Q: Which surface of the target, a DUF2274 domain-containing protein, does this 72-residue minibinder cover?

Target: MAGIKLAKLPDRTPVKLTISLSPDMKRALDDYAALYAETYGHEEPLAELIPQMLAAFLESDRVFQKARGTQSRENVR

Starting design: SMLPYRIIQSVLDFIKDNEDEMPEEDRKRYEASAREIAERYGKELSDKEFLKEWAPLIIGAIRFEILKALNS

A: It covers a largely hydrophobic, helical surface, including target Met25, Tyr32, Leu35, Met53 and Phe57, and a loop from Leu17 to Ser22. The binder starts with its first and third helices against this surface. All structures here are predicted, and the outcomes are computed from them rather than measured.

Q: The first trial is L3Y. Binder Leu3, in the first helix, rests against target Asp31, Ala34 and Leu35. What does tyrosine do?

A: Predicted affinity is about the same, so the starting design remains the running best. Tyrosine keeps those contacts and reaches target Glu38, while binder Ile7 loses target Leu35. The gain and loss may offset each other.

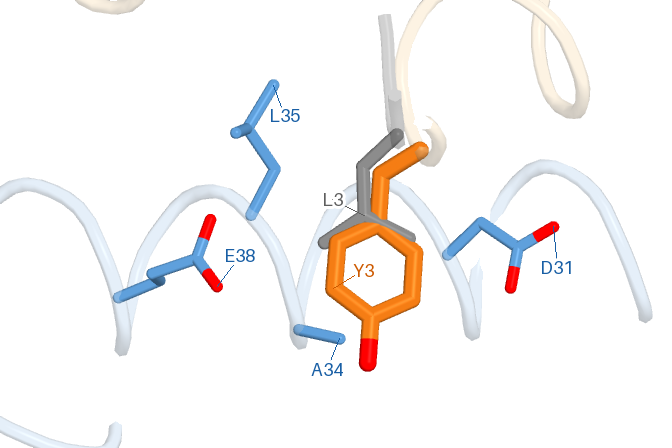
L3Y is shown with the old side chain in gray, the new one in orange, and target Asp31, Ala34, Leu35 and Glu38 in blue. The close-ups each come from a single predicted structure, whose polar contacts are dashed; only those that persist from model to model count as bonds in the text.

Q: Binder Ile66, in the third helix, touches Ile19 in the target's loop. How does I66L fare?

A: The modelled interface holds steady. Leucine touches the same residue, suggesting that either hydrophobic shape serves.

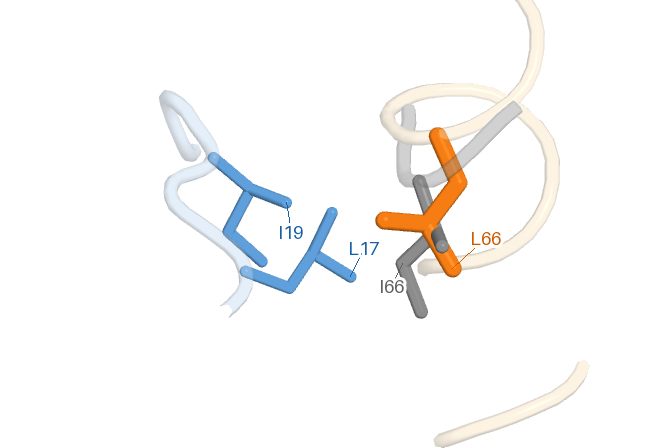
I66L is shown beside target Leu17 and Ile19.

Q: What about L3K, where binder Leu3 meets target Asp31, Ala34 and Leu35?

A: Predicted affinity decreases sharply, and no reliable binding arrangement emerges. Despite the acidic residues nearby, lysine probably makes a poor substitute for hydrophobic packing on target Ala34 and Leu35.

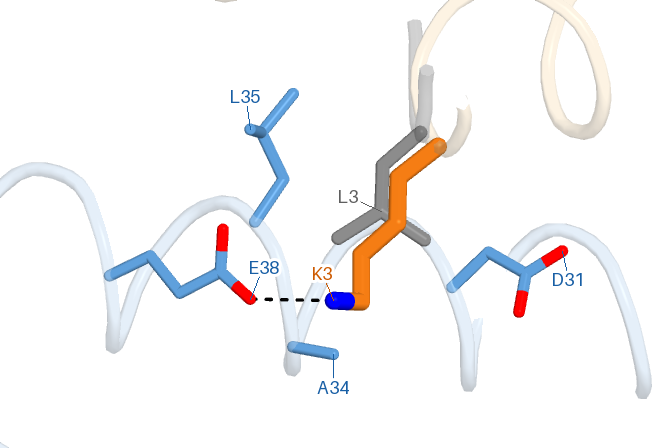
L3K appears with target Asp31, Ala34, Leu35 and Glu38.

Q: Binder Arg6, in the first helix, lies against target Asp31 and forms a salt bridge with it. What follows from R6H?

A: The modelled interface deteriorates severely, leaving the binder's placement uncertain. Histidine is shorter and mostly uncharged, so it probably complements the aspartate poorly.

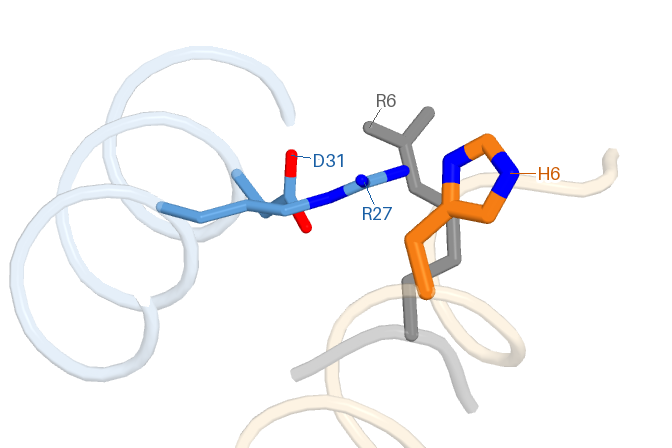
R6H is drawn near target Arg27 and Asp31.

Q: Binder Leu51, in the third helix, sits among target Tyr32, Leu35, Tyr36, Thr39 and Tyr40, with a backbone hydrogen bond to Tyr32. What does L51Y do?

A: Predicted affinity is far lower. There is no dependable complex to inspect, but a rigid tyrosine ring may not fit the space that leucine fills.

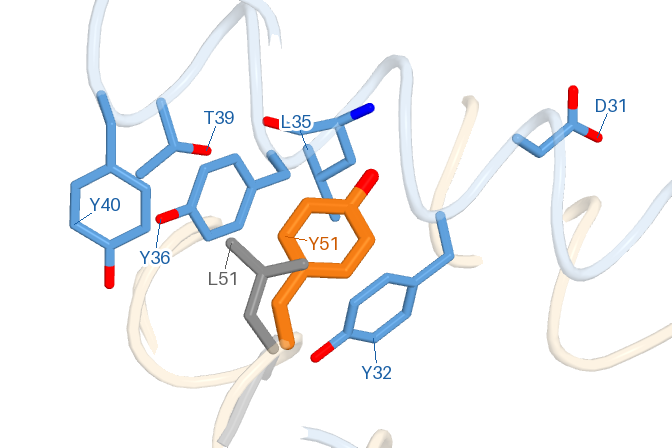
L51Y is overlaid on the earlier design's pose, among target Tyr32, Leu35, Tyr36, Thr39 and Tyr40.

Q: L3I changes the branching of binder Leu3, against target Asp31, Ala34 and Leu35. Does that matter?

A: Predicted affinity hardly moves. Isoleucine keeps those partners, though binder Ile7 loses target Leu35 and binder Lys48 loses target Thr39. Position 3 seems to accept varied uncharged side chains with ample hydrophobic surface.

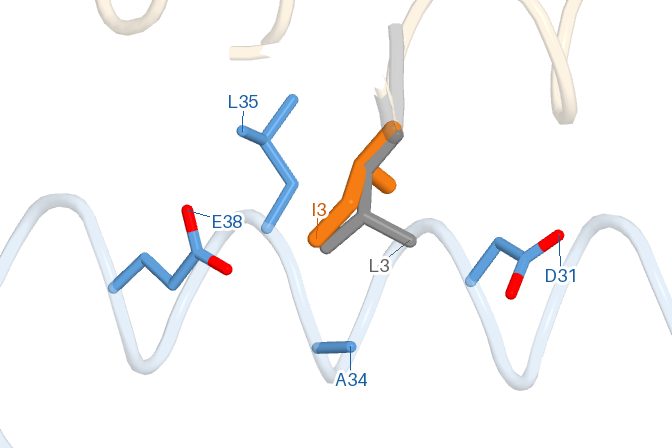
L3I is shown against target Asp31, Ala34, Leu35 and Glu38.

Q: And L51F, where binder Leu51 nestles among target Tyr32, Leu35, Tyr36, Thr39 and Tyr40?

A: The modelled interface deteriorates greatly, and the binder has no convincing position. Phenylalanine lacks tyrosine's hydroxyl, so the ring's bulk or shape is the likelier problem in both.

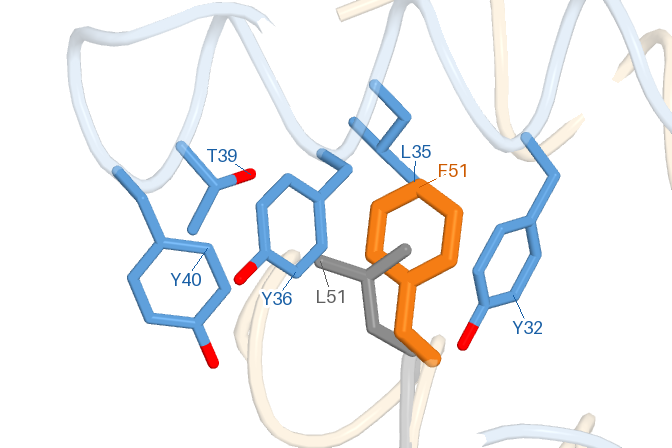
L51F is laid onto the earlier design's pose, beside target Tyr32, Leu35, Tyr36, Thr39 and Tyr40.

Q: Binder Trp54, in the third helix, leans on target Tyr32. What happens with W54V?

A: Predicted affinity increases greatly, and this variant becomes the running best. Valine still touches target Tyr32, while binder Ile7 loses target Leu35. These contacts do not explain the gain, though a smaller side chain may let the helices settle more easily around the tyrosine.

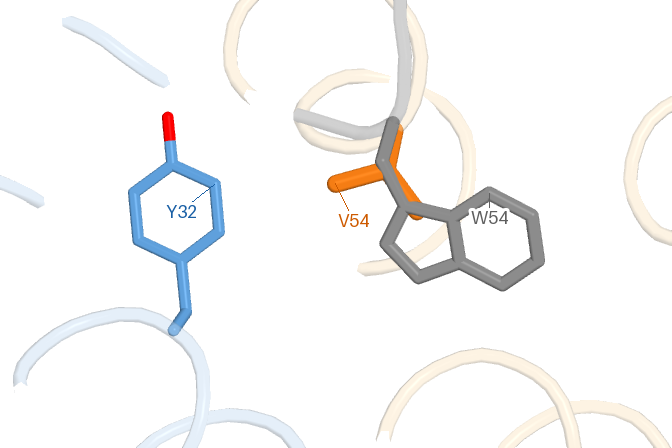
W54V is drawn beside target Tyr32.

Q: With Val54 carried forward, binder Arg63 in the third helix only grazes target Phe57. What does R63L bring?

A: Predicted affinity stays level, so the substitution is not kept. Leucine lies against target Phe57, binder Phe14 gains a backbone hydrogen bond to target Asp24, and binder Ile58 reaches target Ala28. Added contacts need not mean a better prediction.

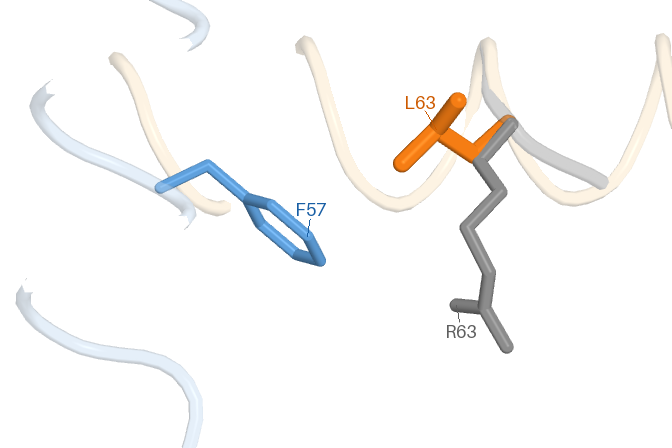
R63L appears next to target Phe57.

Q: Binder Leu51 now contacts target Tyr32, Leu35, Tyr36 and Thr39, and retains its backbone hydrogen bond. How does L51H compare?

A: Predicted affinity is much lower, with no trustworthy arrangement of the two chains. All three rings tried here fare badly whatever their polarity, which suggests that the site prefers leucine's aliphatic shape.

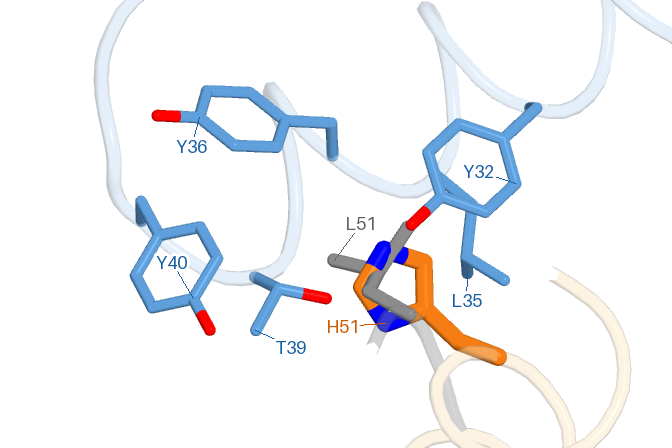
L51H is shown among target Tyr32, Leu35, Tyr36, Thr39 and Tyr40.

Q: Binder Ala61, in the third helix, touches target Met25. What is the effect of A61R?

A: The modelled interface deteriorates markedly. Arginine still touches target Met25, but contacts shift elsewhere. Binder Ile7 trades target Tyr32 for Leu35 and binder Ser10 loses target Ala28, although binder Arg63 gains a salt bridge to target Asp61. The long, charged side chain may nudge the binder's first helix out of place.

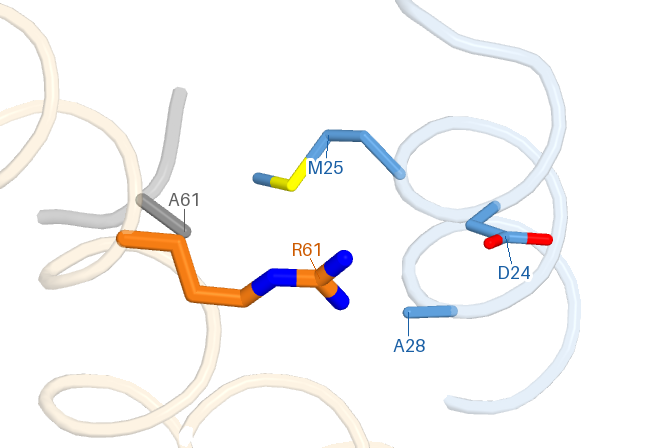
A61R is drawn with target Asp24, Met25 and Ala28.

Q: Binder Ile58, midway along the third helix, meets target Leu29, Tyr32 and Met53. What about I58F?

A: Predicted affinity decreases. Phenylalanine keeps those partners and adds target Ala28, but among other shifts, binder Ile62 loses target Leu29 and binder Glu65 loses target Leu21. The larger ring may prop the neighboring helical turns away from the target.

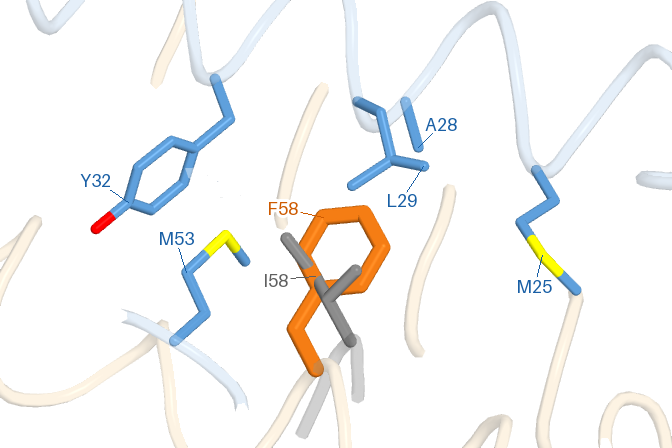
I58F appears among target Met25, Ala28, Leu29, Tyr32 and Met53.

Q: A turn earlier, binder Ala55 contacts target Tyr32 and Met53. What does A55L change?

A: Predicted affinity is essentially unchanged. Leucine touches target Met53, Ala56 and Phe57, but binder Asp47, Leu51 and Pro56 lose target Thr39, Tyr36 and Ala56, respectively. The extra bulk seems merely to redistribute the packing.

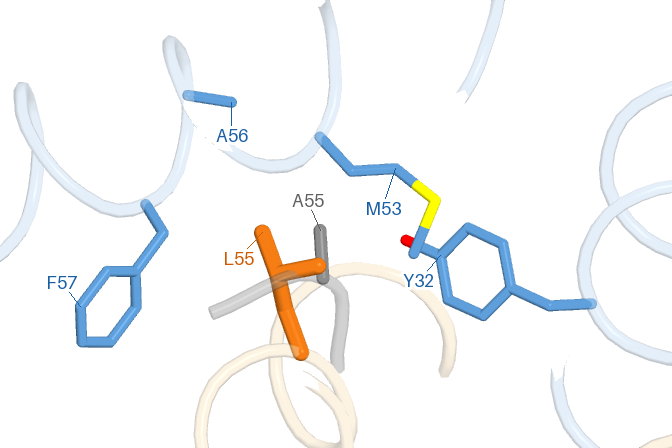
A55L is shown with target Tyr32, Met53, Ala56 and Phe57.

Q: Binder Ile59, also in the third helix, presses on target Met53, Leu54 and Phe57. How does I59G fare?

A: The modelled interface improves, making this the running best. Glycine only brushes those residues, but binder Tyr30 now reaches target Phe57, and binder Ile62 reaches target Ile50 and Leu54. Meanwhile, binder Ala55 loses target Tyr32 and Met53, and binder Asp47 loses target Thr39. Glycine usually costs helix stability, but here the vacated space may let other side chains close in.

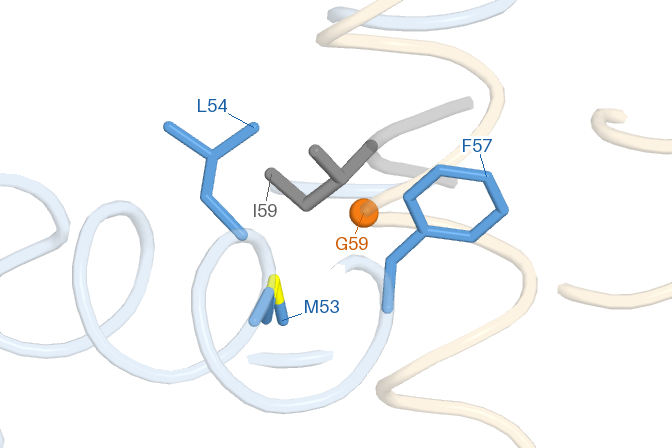
I59G is drawn facing target Met53, Leu54 and Phe57.

Q: With Val54 and Gly59 in place, binder Ile58 still contacts target Leu29, Tyr32 and Met53. What does I58K do?

A: Predicted affinity decreases steeply, and the binder cannot be placed with confidence. Burying a charge in this hydrophobic patch is the likely cost.

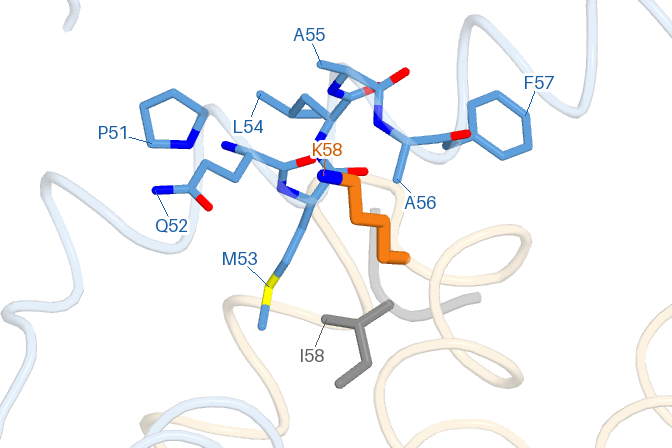
I58K is overlaid on the earlier design's pose, with target residues Pro51 through Phe57.

Q: Binder Phe14, in the first helix, touches target Met25 and makes a backbone hydrogen bond to target Asp24. What comes of F14Y?

A: The modelled interface is about as good as before. Tyrosine lies against target Ser22, Asp24 and Met25 without that hydrogen bond, and binder Glu65 loses target Met25. Either ring seems adequate.

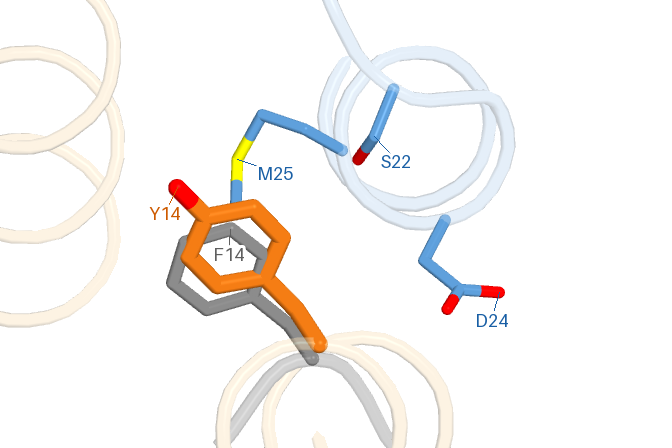
F14Y appears beside target Ser22, Asp24 and Met25.

Q: I58N puts a small, neutral amide where binder Ile58 meets target Leu29, Tyr32 and Met53. What is the result?

A: Predicted affinity is far lower, and the model offers no reliable complex. Taken with lysine and phenylalanine, this suggests that the site needs both hydrophobicity and moderate size.

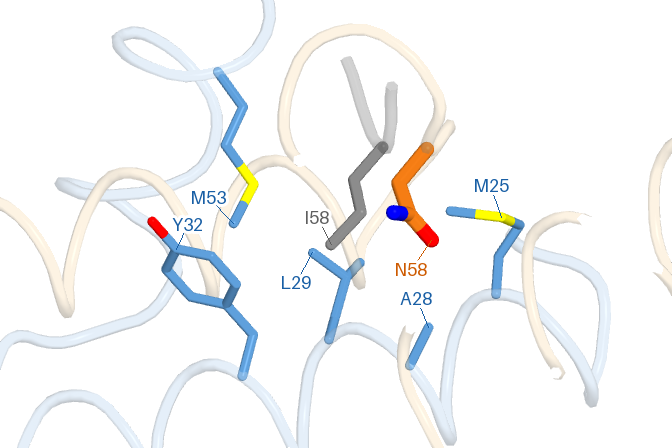
I58N is laid onto the earlier design's pose, among target Met25, Ala28, Leu29, Tyr32 and Met53.

Q: How about R6K, at binder Arg6's salt bridge to target Asp31?

A: Predicted affinity remains comparable. Lysine only skims the aspartate, so the salt bridge itself appears dispensable in this design. Given histidine's result in the starting design, a flexible, positive side chain near the acid may be what counts.

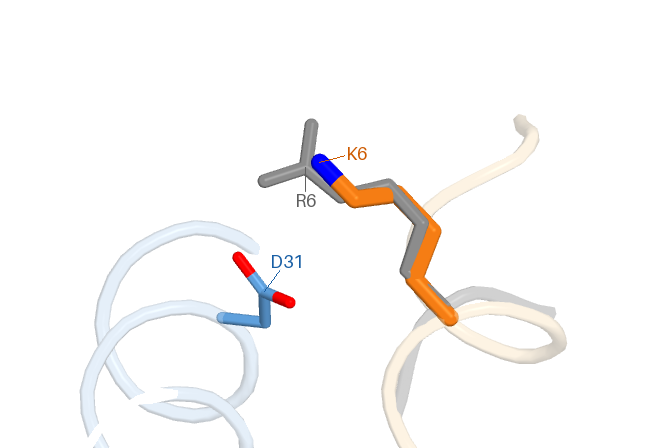
R6K is shown near target Asp31.

Q: Binder Glu25, in the second helix, forms a salt bridge with target Arg68. What does E25D do?

A: There is no appreciable change in predicted affinity. The shorter aspartate makes no consistent contact with the target, suggesting that this salt bridge contributes little.

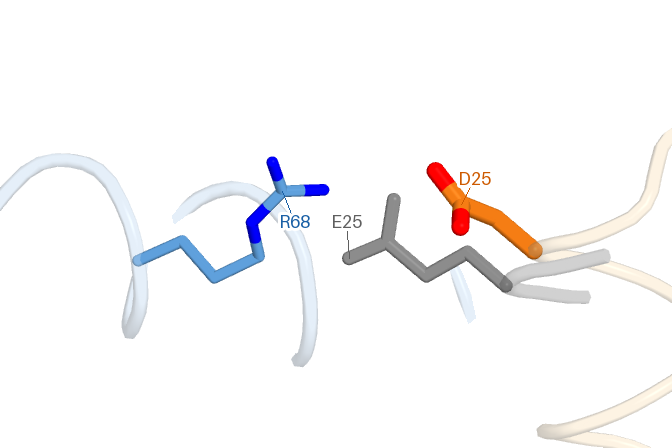
E25D is drawn with target Arg68.

Q: Which design ranks best overall?

A: It is the one carrying W54V and I59G. Its predicted affinity is far higher than the starting design's, and its interface is modelled with confidence.

Final design: SMLPYRIIQSVLDFIKDNEDEMPEEDRKRYEASAREIAERYGKELSDKEFLKEVAPLIGGAIRFEILKALNS

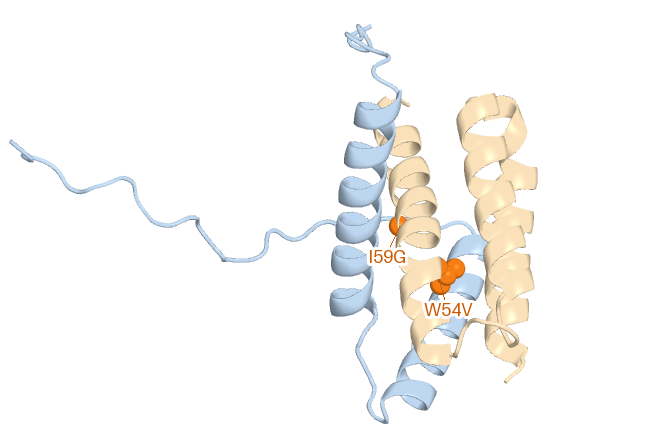
The whole final complex shows the target in pale blue and the binder in pale orange, with the W54V and I59G sites as orange spheres.

Q: What does this target want from a binder?

A: The predictions favor a hydrophobic third helix whose side chains are sized to fit. Binder Leu51, beside target Tyr32, Leu35 and Tyr36, and binder Ile58, against target Leu29, Tyr32 and Met53, appear to carry the interface, and both do best as medium-sized aliphatic residues. Around them, smaller side chains are favored: valine over tryptophan at 54, glycine over isoleucine at 59, and alanine over arginine at 61.

On the binder's first helix, the predictions favor hydrophobic surface at position 3 and arginine or lysine at position 6, near target Asp31. Binder positions 14, 25, 55, 63 and 66 each tolerate the one substitution tried. The choices to avoid, as modelled, are rings at 51, polar or bulkier residues at 58, lysine at 3, histidine at 6 and arginine at 61.